Biochemist: Our target is a transcriptional regulator from Oscillochloridaceae, or possibly one domain of it.

Its sequence is: MQKTRLKLVTIITEAILEDRMVRELKQLGVRGYTVTGEVRGEGTRGLPTVDFDGQSVRIETLVGHELADQIMAYVAENYFADYAVIVYSLDAEVLRSEKYL

The starting binder is an antibody Fv: VH: EVQLQESGPSLVKPSQTLSLTCSVTGDSITSGAWSWIRKFPGNKLEYMGYITSRGYTYYHPSLKSRISITRDTSKNQHYLQLSSVTTEDTATYYCANYYLDYWGEGTLVTVSA VL: DIVLTQSPATLSVTPGDSVSLSCRASQSVNNKLHWYQQKSHESPRLLIKYASELESGIPSRFSGSGSGTDFTLSINSVETEDFGMYFCQQDRGKSFTFGGGTKLEIK

Where does it sit on the target?

Structural biologist: On a largely helical surface that includes target I16, E18, D19, R20 and E24, along with a stretch from Y74 to Y83 that runs into a loop. All the structures and binding outcomes here are computed, and none comes from an assay. Numbering is sequential along each chain, with binder residues marked VH or VL.

Biochemist: The first mutant combines VH R54S and VH Y56R in CDR-H2. VH R54 lies against target E18 and forms a salt bridge with it, while VH Y56 rests on target A15 and Q55 and hydrogen-bonds to E38. Does the pair favour or disfavour binding?

Structural biologist: It is predicted to disfavour binding. VH S54 hardly reaches target E18. VH R56 still rests on target A15 and Q55, but hydrogen-bonds to Q55 instead of E38. Losing the bonds to those acidic residues may be the cost, though I can't separate the two substitutions.

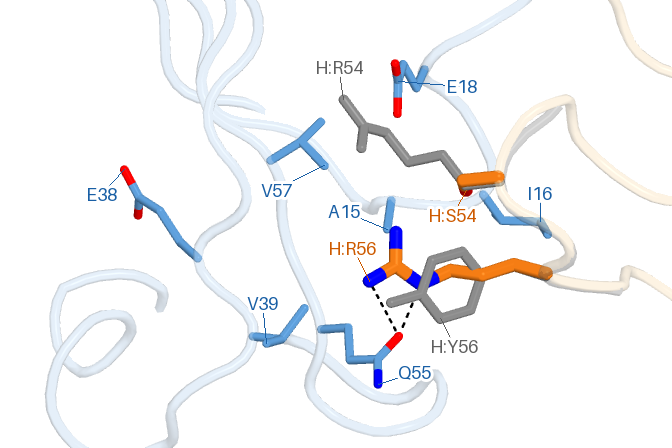
VH R54S and VH Y56R near target A15, E18, E38 and Q55, with old side chains in gray, new ones in orange and target residues in blue. The close-ups each come from a single predicted structure, whose polar contacts are dashed; the text goes by what most predictions agree on, which may be fewer bonds.

Biochemist: VH T52 touches target I16, and VH Y98, in CDR-H3, lies against target R20 and hydrogen-bonds to it. Would VH T52H with VH Y98Q hurt the binder's grip?

Structural biologist: Yes, predicted binding weakens greatly. VH H52 contacts and hydrogen-bonds to target E18, while VH Q98 only brushes target I16 and D19. Contacts shift elsewhere too, and the VH S53 backbone loses its bond to target D19. Removing the aromatic partner of target R20 while enlarging a nearby side chain may unsettle the whole fit.

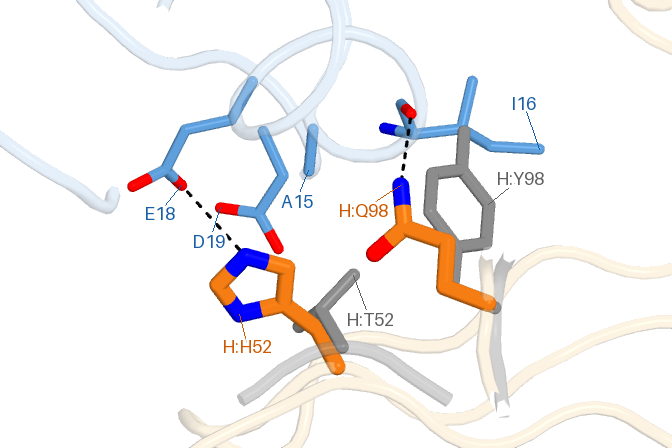
VH T52H and VH Y98Q near target I16, E18 and D19, with the old binder superimposed on the new pose.

Biochemist: Take VH R54N alone, replacing the arginine paired with target E18. What do you predict for complex formation?

Structural biologist: It is predicted to be disfavoured. VH N54 hydrogen-bonds to target E18, but the salt bridge and packing are gone. That suggests a short, neutral amide can't stand in for a long, positive side chain here.

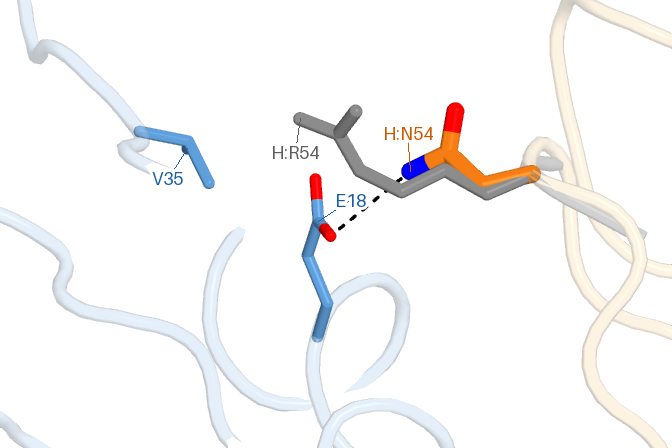
VH R54N beside target E18 and V35.

Biochemist: Now VH R54I with VL G93E. The first again replaces the partner of target E18, and the second replaces a CDR-L3 glycine whose backbone hydrogen-bonds to target R20. Is this a gain-of-binding mutant?

Structural biologist: No, it shows a large predicted loss. The complex can't be placed reliably, so there are no new contacts to interpret. Isoleucine can't form a salt bridge, and glutamate adds bulk and charge where there was no side chain, but either explanation is conjecture.

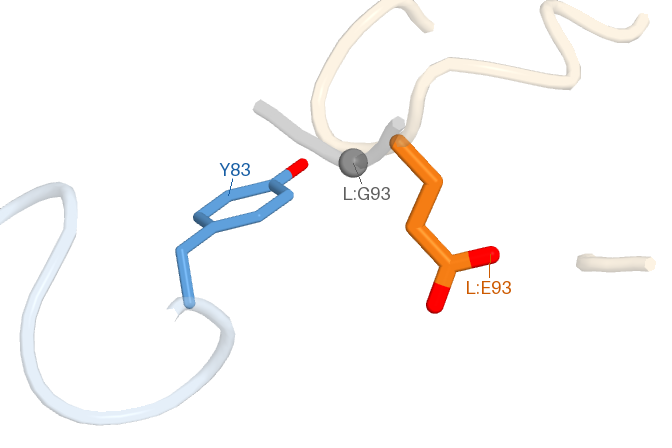
VL G93E beside target Y83.

Biochemist: VH G32, in CDR-H1, only grazes target D19. Does VH G32N lose or gain affinity?

Structural biologist: Neither, by the prediction, so we keep the starting design. VH N32 finds no lasting contact with the target, which probably leaves its amide with little to contribute.

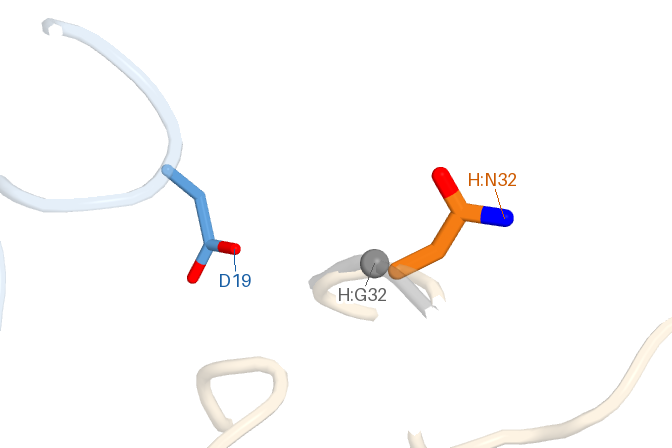
VH G32N beside target D19.

Biochemist: VH Y50 and VH T52 both sit against target I16, and the tyrosine also hydrogen-bonds to its backbone. Does VH Y50S with VH T52H favour binding or disfavour it?

Structural biologist: It disfavours binding in the model. VH H52 still touches target I16, but VH S50 has no stable contact. Serine is probably too short to cover that hydrophobic side chain or reach its backbone. The histidine may share the blame, since both mutants containing it fare worse.

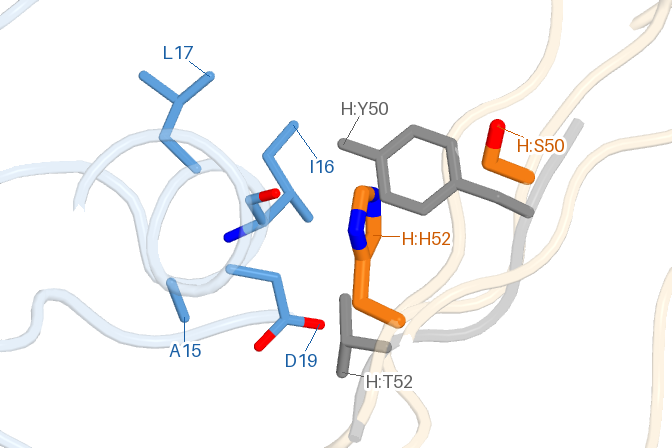
VH Y50S and VH T52H near target A15, I16, L17 and D19.

Biochemist: VL R92 forms a salt bridge with target D82, and its backbone bonds to target R20 and Y83. The VL G93 backbone also bonds to target R20. Would VL R92V with VL G93A hurt the grip?

Structural biologist: No, binding is expected to hold about steady, and the pair isn't kept. VL V92 retains the backbone bonds without the salt bridge, while VL A93 only skims target R20 and Y83. The lost contacts may be dispensable, or the substitutions may offset each other.

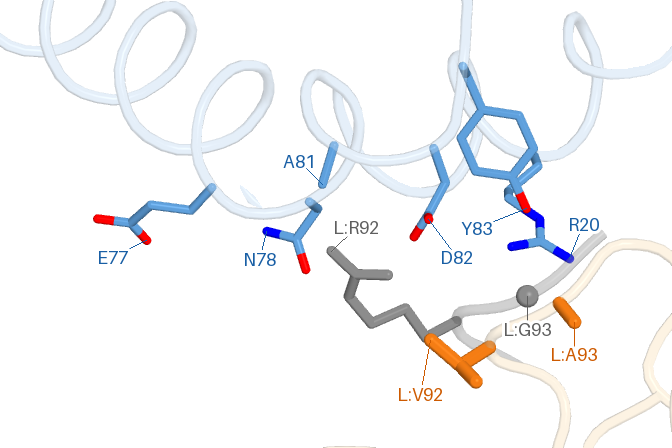
VL R92V and VL G93A near target R20, D82 and Y83.

Biochemist: VL F96, also in CDR-L3, makes only glancing contact with target R20. How would VL F96E affect complex formation?

Structural biologist: It is predicted to leave it essentially unaffected. VL E96 stays at the margin of target R20, so the opposite charges yield no salt bridge. VH Y99 loses contact with target R20, and VH D101 loses its salt bridge to target R23, apparently at little net cost. The starting design still stands.

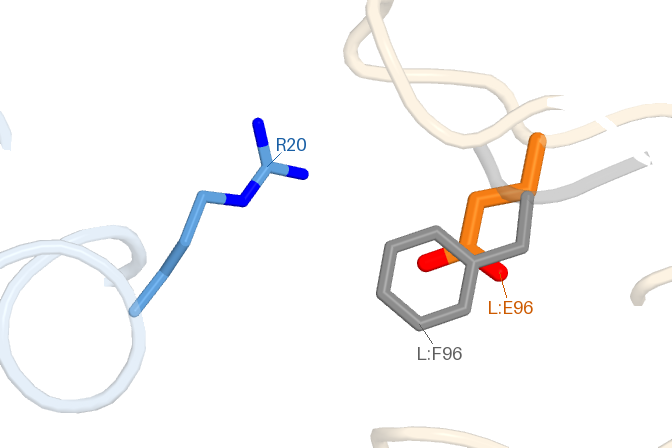
VL F96E beside target R20.

Biochemist: In CDR-L1, VL K32 forms a salt bridge with target E24, hydrogen-bonds to Y74 and touches N78. Suppose VL K32R comes with VL G93A, at the glycine bonded to target R20. Should that count as a gain of binding?

Structural biologist: Yes, it gains predicted binding, and both substitutions are carried forward in the best design so far. VL R32 keeps the links to target E24 and Y74 and adds a hydrogen bond to N78, despite approaching the like charge of target R20. VL A93 just brushes target D82 and Y83, and some polar contacts disappear, including that between VL N30 and target N78. Arginine's broader hydrogen-bonding group might help, or alanine might stiffen its loop, but neither is tested alone.

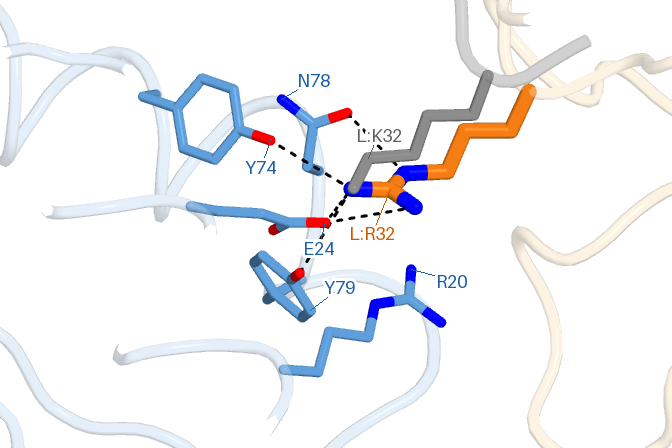
VL K32R among target R20, E24, Y74 and N78.

Biochemist: From that design, VL R32N replaces the arginine bonded to target E24, Y74 and N78. Is affinity lost or gained?

Structural biologist: Computed affinity is about the same, so arginine stays. VL N32 scarcely meets target R20 and N78, while VL R92 picks up bonds to target N78 and the E77 backbone. Those bonds, or relief from charge repulsion, may compensate. The contacts of VL R32 don't appear essential.

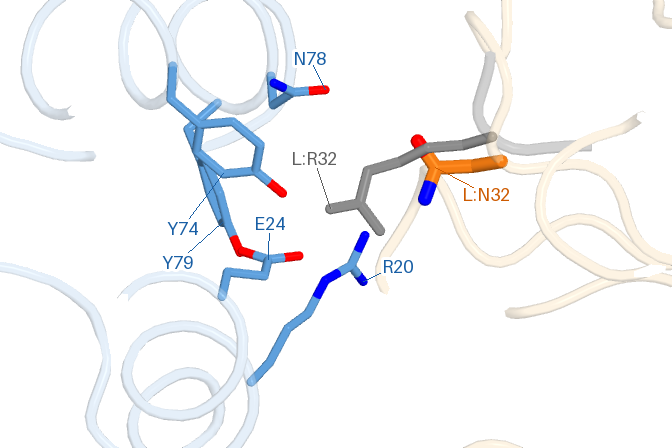
VL R32N among target R20, E24, Y74 and N78.

Biochemist: Nearby, VL N30 hydrogen-bonds to the backbone of target E77. Is VL N30Y favourable or unfavourable for binding?

Structural biologist: It is predicted to be neither, and isn't adopted. VL Y30 lies against target E77 and N78, so surface contact seems to make up for the missing hydrogen bond.

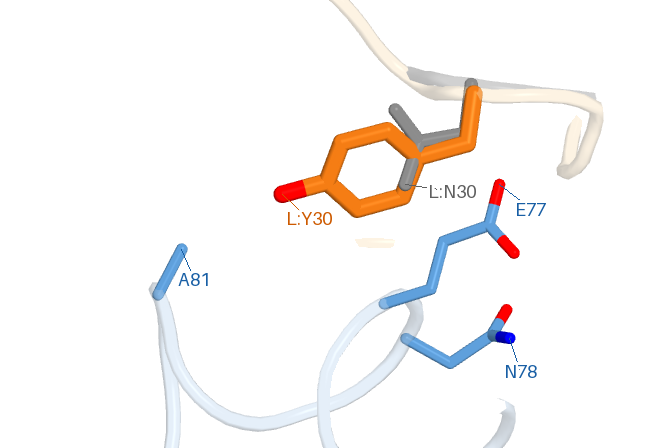
VL N30Y near target E77, N78 and A81.

Biochemist: VL D91, in CDR-L3, bonds through its backbone to target R20. Would VL D91H loosen the binder's hold?

Structural biologist: Yes, it is expected to weaken binding. VL H91 keeps that bond, and neighbouring backbone bonds to target R20 and Y83 appear, although VL N30 loses its bond to target E77. The contacts don't readily explain the result. Perhaps aspartate's negative charge helps accommodate target R20 near the binder's own positive residues.

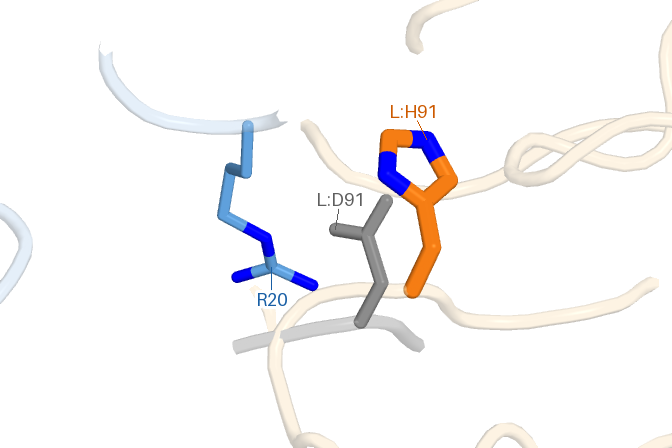
VL D91H beside target R20.

Biochemist: Back at VL N30, with its bond to the target E77 backbone, what does VL N30L do to complex formation?

Structural biologist: The prediction is little change, so asparagine remains. Like tyrosine, leucine settles against target E77 and N78. This position seems to accept either packing or a hydrogen bond.

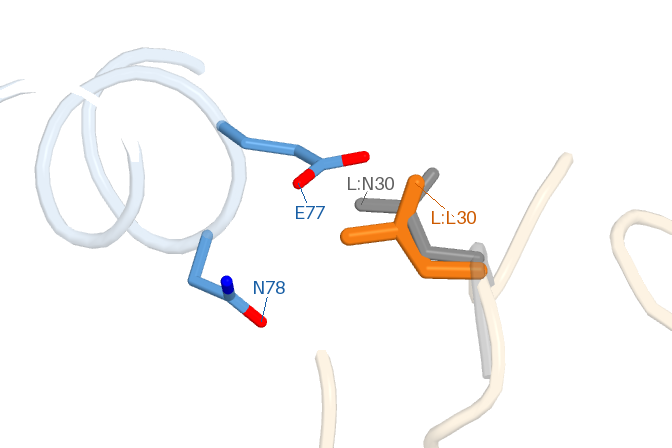
VL N30L beside target E77 and N78.

Biochemist: In the best design so far, VH A33 of CDR-H1 lightly touches target D19, and VL N30 still bonds to target E77. Is VH A33Y with VL N30Q a gain-of-binding mutant?

Structural biologist: No, predicted binding falls sharply. Yet VH Y33 presses on target D19 and hydrogen-bonds to the backbone of target I16, E18 and D19, while VL Q30 bonds to target E77. Those contacts don't account for the loss. A new salt bridge between VH K64 and target D53 hints that the binder shifts, perhaps to fit the bulky ring. VL position 30 tolerates other changes, so I suspect the tyrosine, but its effect isn't isolated.

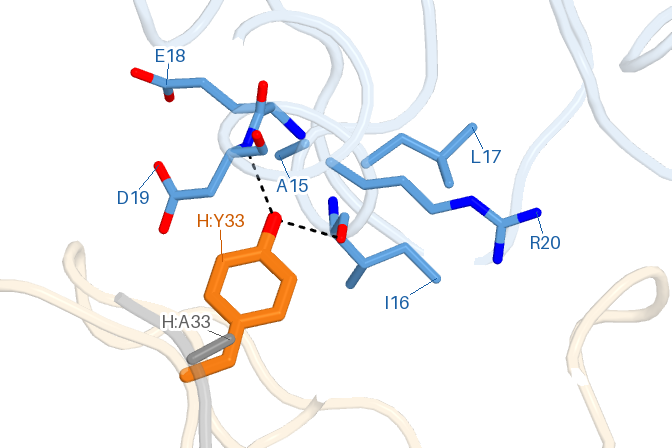
VH A33Y near target I16, E18, D19 and R20.

Biochemist: VL R92 currently forms a salt bridge with target D82. Does VL R92K lose or gain affinity against the best design so far?

Structural biologist: It gains predicted affinity and is kept. VL K92 preserves the salt bridge and also rests against target N78. Lysine's slimmer, flexible side chain may fit this spot better while supplying the same charge.

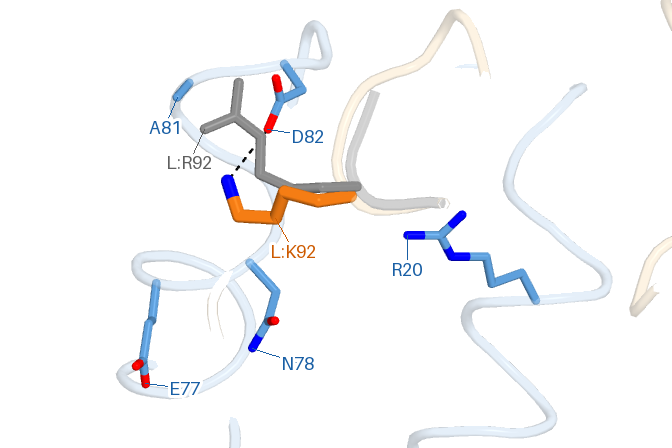
VL R92K near target R20, N78 and D82.

Biochemist: Which design comes out best overall?

Structural biologist: The one carrying VL K32R, VL R92K and VL G93A, with VH unchanged. Its predicted binding is far better than at the start, and its interface is modelled with confidence.

Its sequence is: VH: EVQLQESGPSLVKPSQTLSLTCSVTGDSITSGAWSWIRKFPGNKLEYMGYITSRGYTYYHPSLKSRISITRDTSKNQHYLQLSSVTTEDTATYYCANYYLDYWGEGTLVTVSA VL: DIVLTQSPATLSVTPGDSVSLSCRASQSVNNRLHWYQQKSHESPRLLIKYASELESGIPSRFSGSGSGTDFTLSINSVETEDFGMYFCQQDKAKSFTFGGGTKLEIK

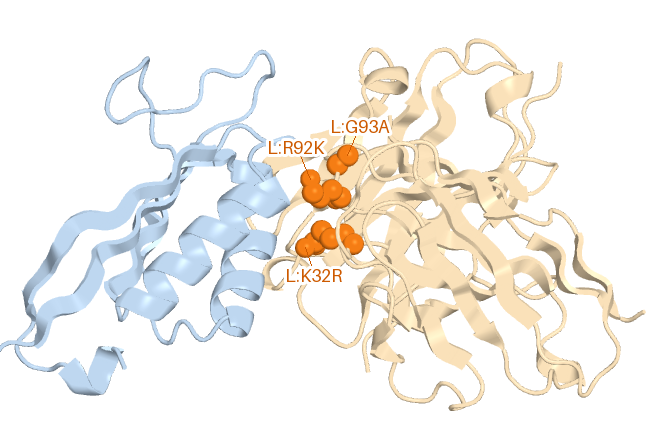
The whole final complex, with the target in pale blue, the binder in pale orange and side chains that differ from the start as orange spheres.

Biochemist: So what does this target want from a binder?

Structural biologist: The predictions favour keeping CDR-H2 intact. VH Y50, T52 and Y58 surround target I16, the small hydroxyl side chain of VH S53 sits by target D19, and the long, positive VH R54 pairs with target E18. Tyrosines at VH 56 and 98 combine packing with hydrogen bonds, to target E38 and R20 respectively. Of these positions, only VH 54 is tested alone, and VH 53 and 58 are never varied.

In VL, they favour aspartate at 91 near target R20, lysine at 92 by target N78 and D82, and alanine at 93 together with arginine at 32, where asparagine does about as well. The untested VL K94 pairs with target E14, while VL 30, VL 96 and VH 32 tolerate the substitutions tried. The predictions argue against removing the charge at VH 54 or VL 91. On the less direct evidence of paired substitutions, they also discourage replacing the tyrosines at VH 50, 56 and 98, adding bulk at VH 33 or 52, and putting glutamate at VL 93.